Nanobody substitutions against the ribosomal silencing factor RsfS

The target, RsfS: MESLEIAKIAAQTAHEVKADDVLILDVRDMTTVCDYFVIASAPTRIQTKDIARKMEQALEIEGVAKSRIQGRDEASWILLDYGMVVLHVFLTQEREFYDLEGRWSDAEIIFDSNTLSV

The starting nanobody, numbered sequentially along the chain: QVQLVESGGGLVQAGGSLRLSCAASGRTISTDIVAWFRQAPGKEREFVAAVSDNGNTLYADSVKGRFTISRDNAKNTVFLQMNSLKPEDTAVYYCAAMSGVVGAETPSNYDYWGQGTQVTVSS

This is the structural model for those sequences.
Amino acid sequence: MESLEIAKIAAQTAHEVKADDVLILDVRDMTTVCDYFVIASAPTRIQTKDIARKMEQALEIEGVAKSRIQGRDEASWILLDYGMVVLHVFLTQEREFYDLEGRWSDAEIIFDSNTLSV
Amino acid sequence: QVQLVESGGGLVQAGGSLRLSCAASGRTISTDIVAWFRQAPGKEREFVAAVSDNGNTLYADSVKGRFTISRDNAKNTVFLQMNSLKPEDTAVYYCAAMSGVVGAETPSNYDYWGQGTQVTVSS
């Protein structure tokens, strides 16, 4: 499965489970480490855990290999490393503090849940 | 030789205000995450507030809306404005700095620590 398809499935899943401010950033022109970041947030640690679990389940159904996971127990910043796609699920204030999308502001936005039509 | 020196602590009535300063020497902290932690007698050191190298801020729930962290890079100094103080805010307040990019709430990630300043809030 292509890396963009992995990113789109993860982002759509996050949006469907009511994650806040879901983005896909195209970082291919800025780094060789990966192709895409998927960024989402939620106001509670229970919600961040649930979003991360739902993303994992959706990708597993599609036959995508398991990720490497960091930060699951604290659930303030959960990182799911699928190699060429990295998923970031933040507690809202942590997202604002670390400002990952601001630090990668030159990246093209492929998906933005706030600009989806009704 | 890196030093962080806290000042501005003292005794204050509940509802009052204090402004803490953390002056750094031997290192430019403008690219660091700088944080305040506090420790009350018999308790573990707890996170209070952090400011990132870009000026973004993070607060513990117990101090949100009452405390404001800020930095003045020209003075190599970080401040903590503490308003609406409560007796439960009584603690030794520590300034800390790290060059890392994550883990701002975790004391073990911080490379440099001040000696602390006492804040006492009487009822």

All structures and binding outcomes here were predicted by computation, and none was measured in an experiment.

Per the model, binding after A104V moved downward relative to the parent sequence, meaning the best design so far. The binder's Ala104, in CDR3, had packed against the target's Phe97 and made a backbone hydrogen bond to the target's Tyr98. The mutant could not be placed on the target with confidence. Valine branches close to the backbone, so it may have crowded a spot that a methyl group filled comfortably.

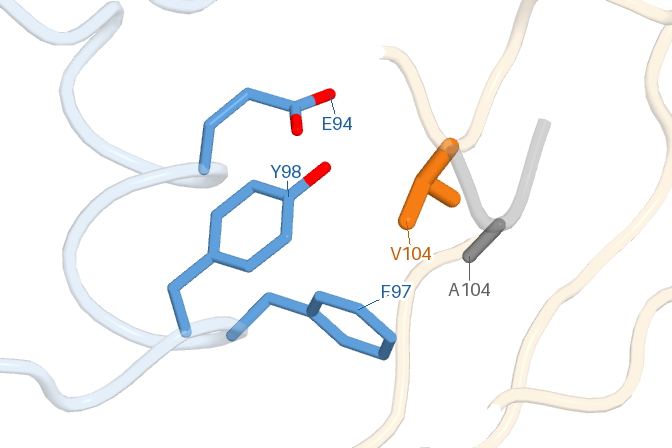
A104V beside the target's Glu94, Phe97 and Tyr98, with the old side chain in gray, the new one in orange and target residues in blue. Only one of the repeated predictions is pictured each time, with dashes for its possible hydrogen bonds; some don't hold up in repeat predictions, and the text doesn't count them.

With A50F and S52D together, predicted binding weakened sharply. The binder's Ala50 and Ser52, both in CDR2, had rested against Phe97 on a target helix, and the mutant had no reliable binding mode. One substitution added a bulky ring and the other brought a charge next to a nonpolar surface. Either could have been costly, and the pair did not tell them apart.

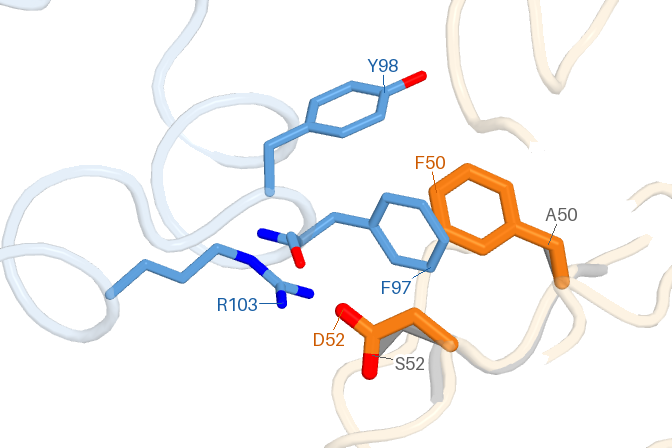
A50F and S52D overlaid on the parent's pose, with the target's Phe97, Tyr98 and Arg103.

The thing to know about D53Y with A104F was that it greatly weakened the predicted interaction. In CDR2, the binder's Asp53 had formed a salt bridge with the target's Arg103, which uncharged tyrosine cannot replace. Phenylalanine at binder position 104 also needed far more room beside the target's Phe97 than alanine did. The model settled on no clear arrangement, leaving both explanations open.

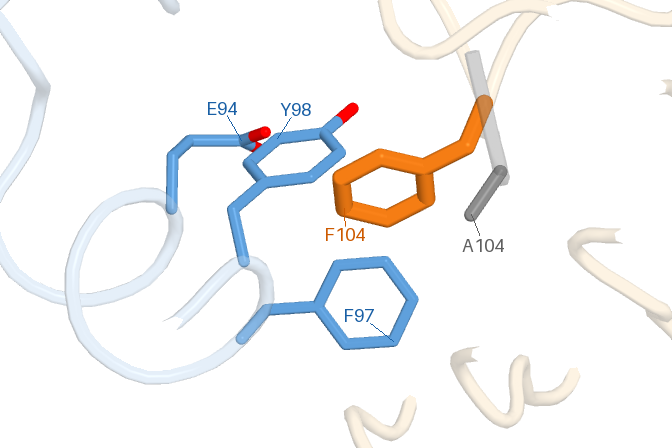
A104F with the target's Glu94, Phe97 and Tyr98.

The mutant with S52F and N56R was likely to bind less avidly than the parent sequence. The binder's Asn56, in CDR2, had hydrogen-bonded to the target backbone at Glu96 and Phe97 and, like Ser52, had packed against Phe97. Both replacements were much larger and may have overfilled the space around that target residue, although the mutant's position was too uncertain to show this.

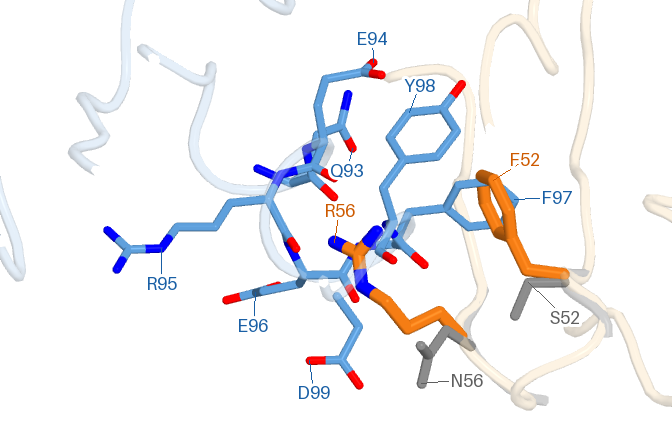
S52F and N56R overlaid on the parent's pose, with the target's stretch from Gln93 to Asp99.

After D53E, modelled binding moved neither up nor down to any clear degree. The binder's Glu53 made a salt bridge with the target's Arg103, just as Asp53 had. Glutamate carries the same charge one methylene farther out, and arginine is long and flexible, which probably let the pair absorb the difference. The parent sequence kept its aspartate.

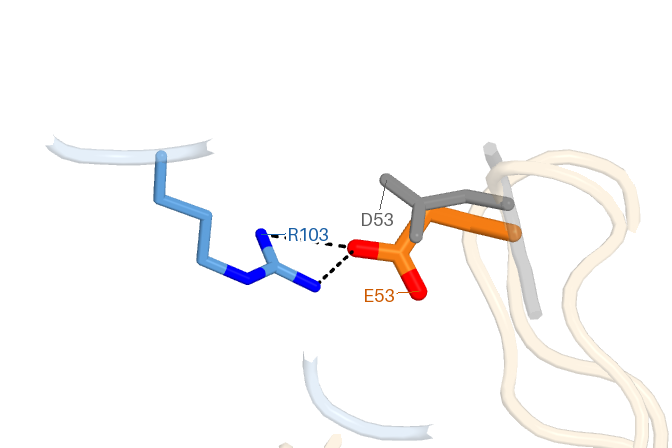
D53E with the target's Arg103.

With L58I, predicted binding weakened. The binder's Leu58, in CDR2, had lain across the target's Gln93, Glu94 and Phe97, whereas the mutant could not be positioned dependably. Leucine and isoleucine are equal in size and similarly hydrophobic, but isoleucine branches one carbon nearer the backbone. The result suggested that this patch of helix selected for shape as well as nonpolar character.

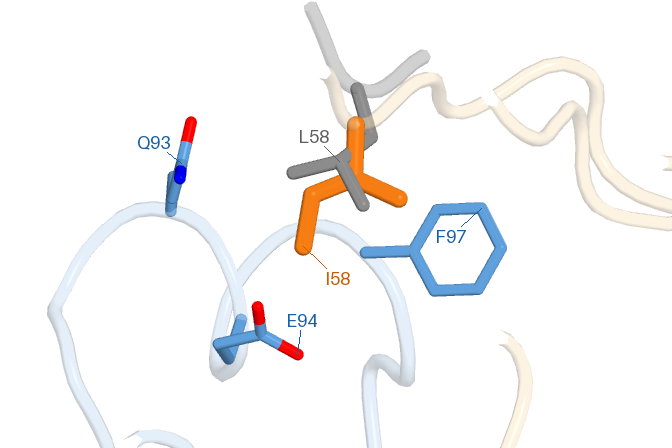
L58I with the target's Gln93, Glu94 and Phe97.

The point about S52L was that it severely weakened the computed interaction. The binder's Ser52 had sat against the target's Phe97, and with leucine there the model found no convincing complex. A hydrophobic side chain is ordinarily a good neighbor for an aromatic ring, but only if it fits. This single substitution suggested there was little space beyond what serine occupied, consistent with the earlier mutants at this position.

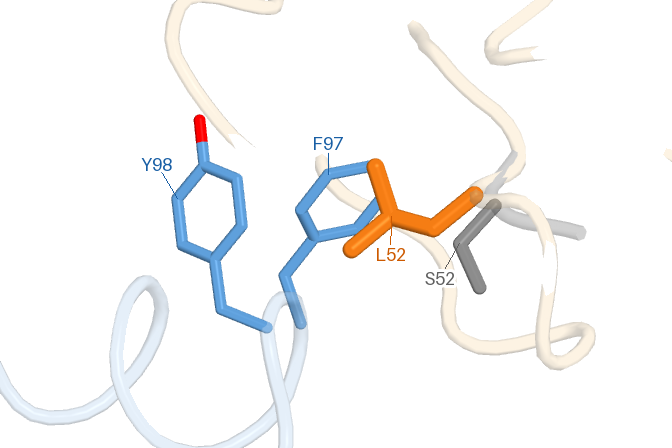
S52L overlaid on the parent's pose, with the target's Phe97 and Tyr98.

The mutant combining S52W and G103L was expected to bind far less avidly than the parent sequence. Tryptophan put the largest side chain where the binder's Ser52 had met the target's Phe97. In CDR3, Gly103 had made a backbone hydrogen bond to the target's Tyr98. No trustworthy structure emerged. Given the S52L result, tryptophan could plausibly have caused the loss alone, so little could be learned about leucine at binder position 103.

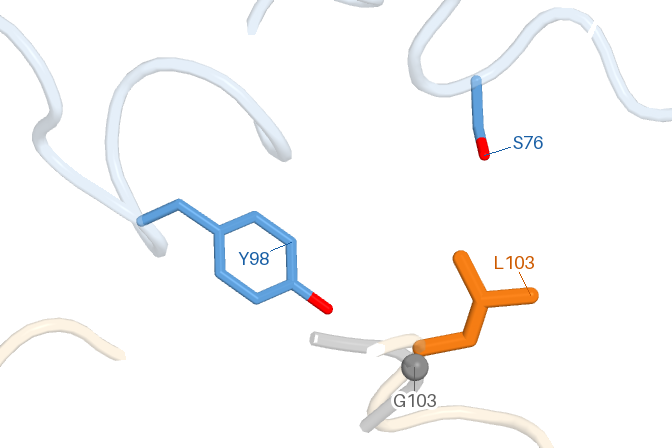
G103L overlaid on the parent's pose, with the target's Ser76 and Tyr98.

Per the model, binding after A50E moved steeply downward. The binder's Ala50 had offered a methyl group to the target's Phe97, and the mutant's placement was unresolved. Glutamate is both longer and charged, and burying a carboxylate against a nonpolar ring strips away water without supplying a partner. Since the mutant containing A50F had also fared badly, limited room was a plausible common cause.

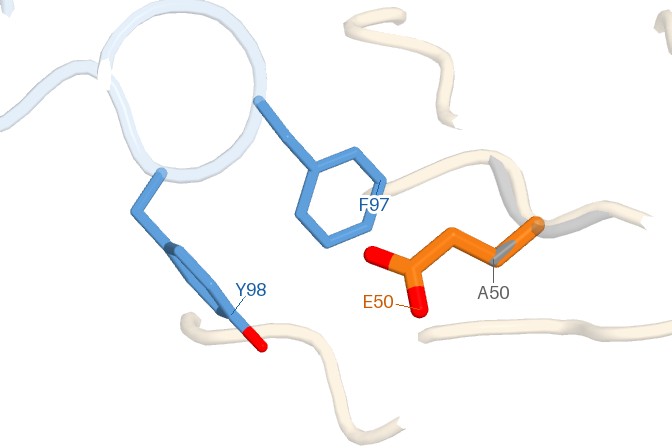
A50E overlaid on the parent's pose, with the target's Phe97 and Tyr98.

With N56K and G103V, modelled binding weakened. Lysine replaced the compact binder amide that had reached the target backbone at Glu96 and Phe97, while valine stiffened the binder's CDR3 where glycine had bonded to the target's Tyr98. Acidic target residues lay near binder position 56, but the added positive charge brought no net benefit in this pairing. Without a dependable structure, neither substitution could be singled out.

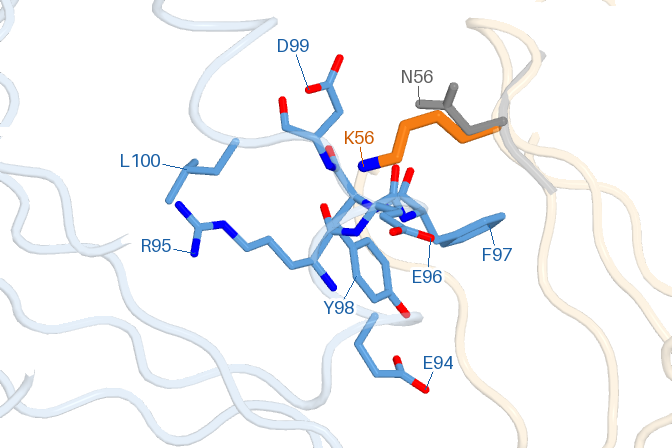
N56K overlaid on the parent's pose, with the target's stretch from Glu94 to Leu100.

The thing to know about V51W with N56Y was that it weakened the predicted interaction. The binder's Val51, in CDR2, had only grazed the target's Phe97, while Asn56 had engaged it closely. The model was unsure where this mutant sat. Two large rings may have distorted the loop or obstructed its approach, but their separate effects were unknown.

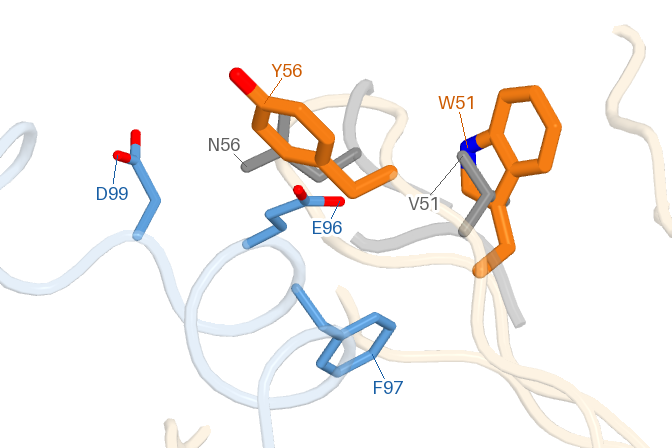
V51W and N56Y with the target's Glu96, Phe97 and Asp99.

The mutant carrying N54W and L58F was likely to bind much less avidly than the parent sequence. The binder's Asn54, in CDR2, had made only glancing contact with the target's Arg103, and Leu58 had packed along the helix bearing the target's Phe97. No well-defined complex was obtained. Phenylalanine may have upset the fit that isoleucine had also seemed to disturb, though the tryptophan could have contributed.

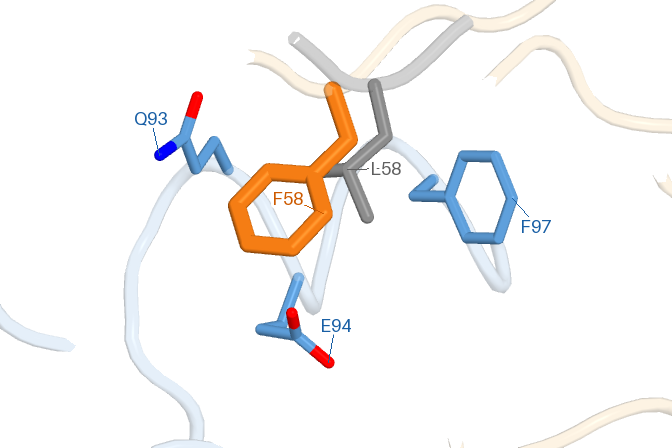
L58F with the target's Gln93, Glu94 and Phe97.

After V102D, computed binding moved upward. The binder's Val102, in CDR3, had packed against Trp77 on a target strand, whereas Asp102 only brushed the target's Trp77 and Tyr98. The neighboring Gly103 also lost its backbone hydrogen bond to that tyrosine. These contacts did not explain the gain, though they suggested that neither the valine packing nor that bond was essential. V102D was carried forward in the new parent sequence.

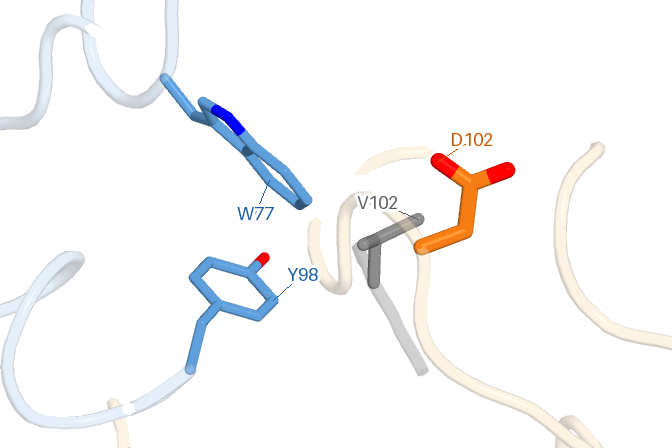
V102D with the target's Trp77 and Tyr98.

With G103M and E105H, predicted binding improved greatly. In the parent sequence, the binder's Gly103 had scarcely reached the target's Trp77 and Tyr98, but Met103 packed against the target's Gln70, Gly71 and Trp77. Farther along CDR3, Glu105 had hydrogen-bonded to the target's Ser76 while lying near the like charge of the target's Glu94. His105 instead hydrogen-bonded to Glu94 and packed against the target's Glu74.

Elsewhere, the binder's framework residue Asp61 gained a salt bridge with the target's Arg45, and the binder's Ala104 lost its packing on the target's Phe97. Methionine plausibly covered unused surface while histidine turned a repulsion into an attraction, but the gain could not be divided between them. Both substitutions joined V102D in the parent sequence.

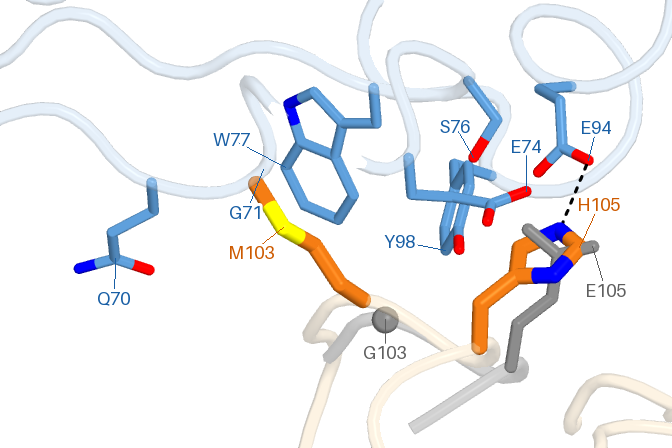
G103M and E105H with the target's Gln70, Gly71, Glu74, Ser76, Trp77, Glu94 and Tyr98.

The point about N56T was that it left the modelled interaction essentially alone. The binder's Thr56 gave up asparagine's hydrogen bonding to the target backbone but packed against the target's Glu96 and Phe97, and the binder's Ala104 regained its contact with Phe97. The hydrogen bonding therefore appeared replaceable, and compact size may have mattered more, given the earlier mutants with larger residues here. The substitution was not retained.

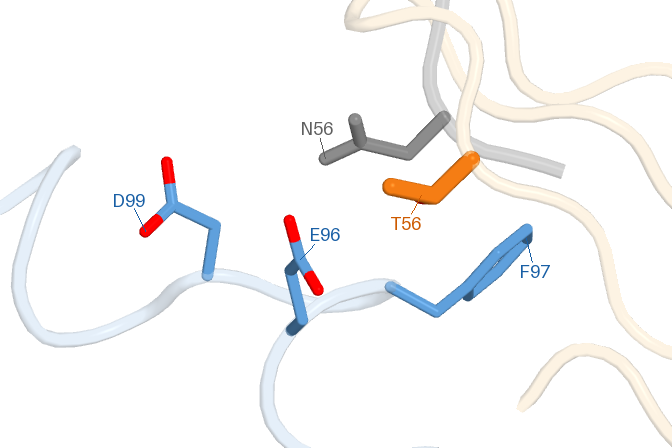
N56T with the target's Glu96, Phe97 and Asp99.

The M103Y mutant was expected to bind far less avidly than the parent sequence. The binder's Tyr103 still packed against the target's Trp77 but lost methionine's contacts with the target's Gln70 and Gly71. The binder's His105 also lost its packing against the target's Glu74. A flexible methionine could probably follow this surface in a way that a rigid ring could not, so Met103 stayed.

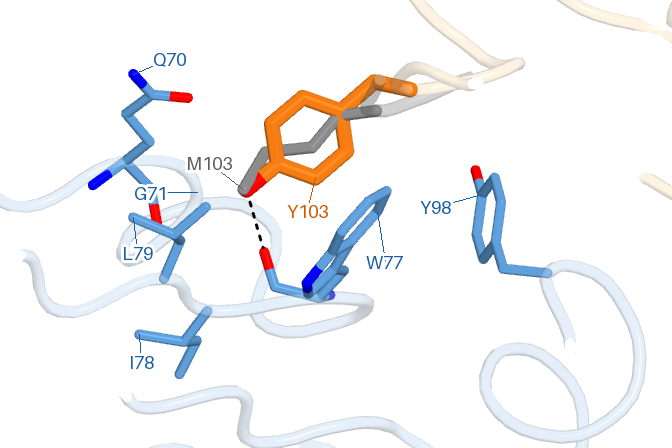
M103Y with the target's Gln70, Gly71, Trp77, Ile78, Leu79 and Tyr98.

Per the model, binding after D53I and L58A moved sharply downward. Isoleucine removed the binder charge that had paired with the target's Arg103, and alanine cut away most of the side chain that had covered the target's Glu94 and Phe97. The mutant could not be located reliably on the target. Either loss might have been responsible, and the parent sequence was kept.

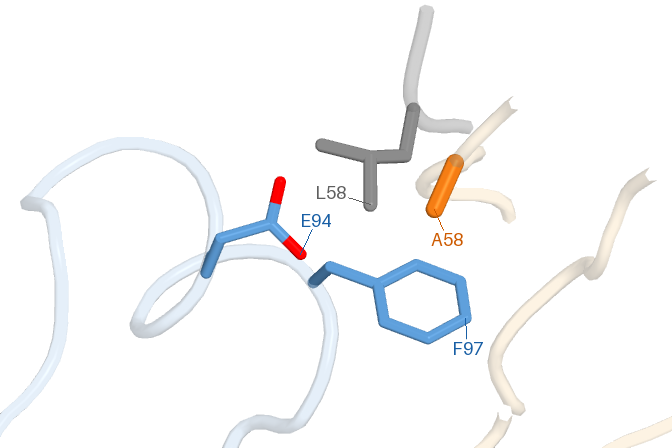
L58A with the target's Glu94 and Phe97.

The best design overall carried V102D, G103M and E105H. It was predicted to bind far better than the starting nanobody, although its interface was modelled with only moderate confidence.

Its sequence was: QVQLVESGGGLVQAGGSLRLSCAASGRTISTDIVAWFRQAPGKEREFVAAVSDNGNTLYADSVKGRFTISRDNAKNTVFLQMNSLKPEDTAVYYCAAMSGVDMAHTPSNYDYWGQGTQVTVSS

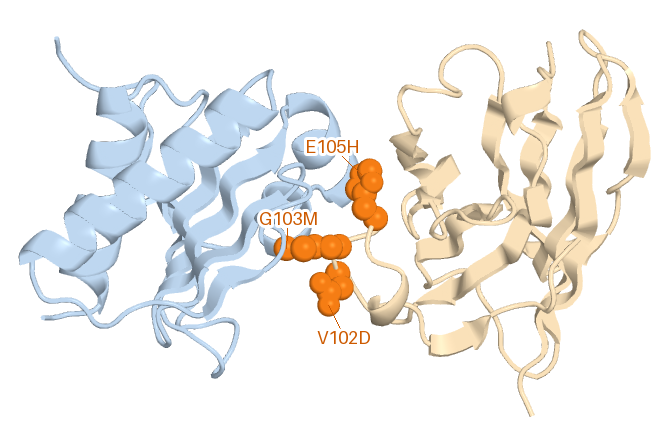
The whole final complex, with the target in pale blue, the binder in pale orange and the side chains that differ from the start as orange spheres.

Taken together, the predictions favored a close fit around the target's Phe97, supplied by the binder's Ile33, Ala50, Ser52, Asn56 and Leu58. That meant small side chains at binder positions 50 and 52, a compact polar one such as asparagine or threonine at 56, and leucine at 58. An acid at binder position 53, either aspartate or glutamate, suited the target's Arg103, on which the binder's Val101 also packed. The framework contributed Asp61 and Lys64, paired with the target's Arg45 and Gln93 respectively, though neither these nor Ile33 and Val101 were varied.

In CDR3, the predictions favored aspartate at 102 for reasons that remained unclear, flexible methionine at 103 against the target's Gln70, Gly71 and Trp77, and alanine at 104 against the target's Tyr98. Alongside that methionine, they favored histidine over glutamate at 105, facing the target's acidic Glu74 and Glu94. They argued against added bulk or buried charge around the target's Phe97, against branching near the backbone at binder positions 58 and 104, and against tyrosine at binder position 103. More tentatively, since it was tried only in double mutants, they argued against giving up the negative charge at binder position 53.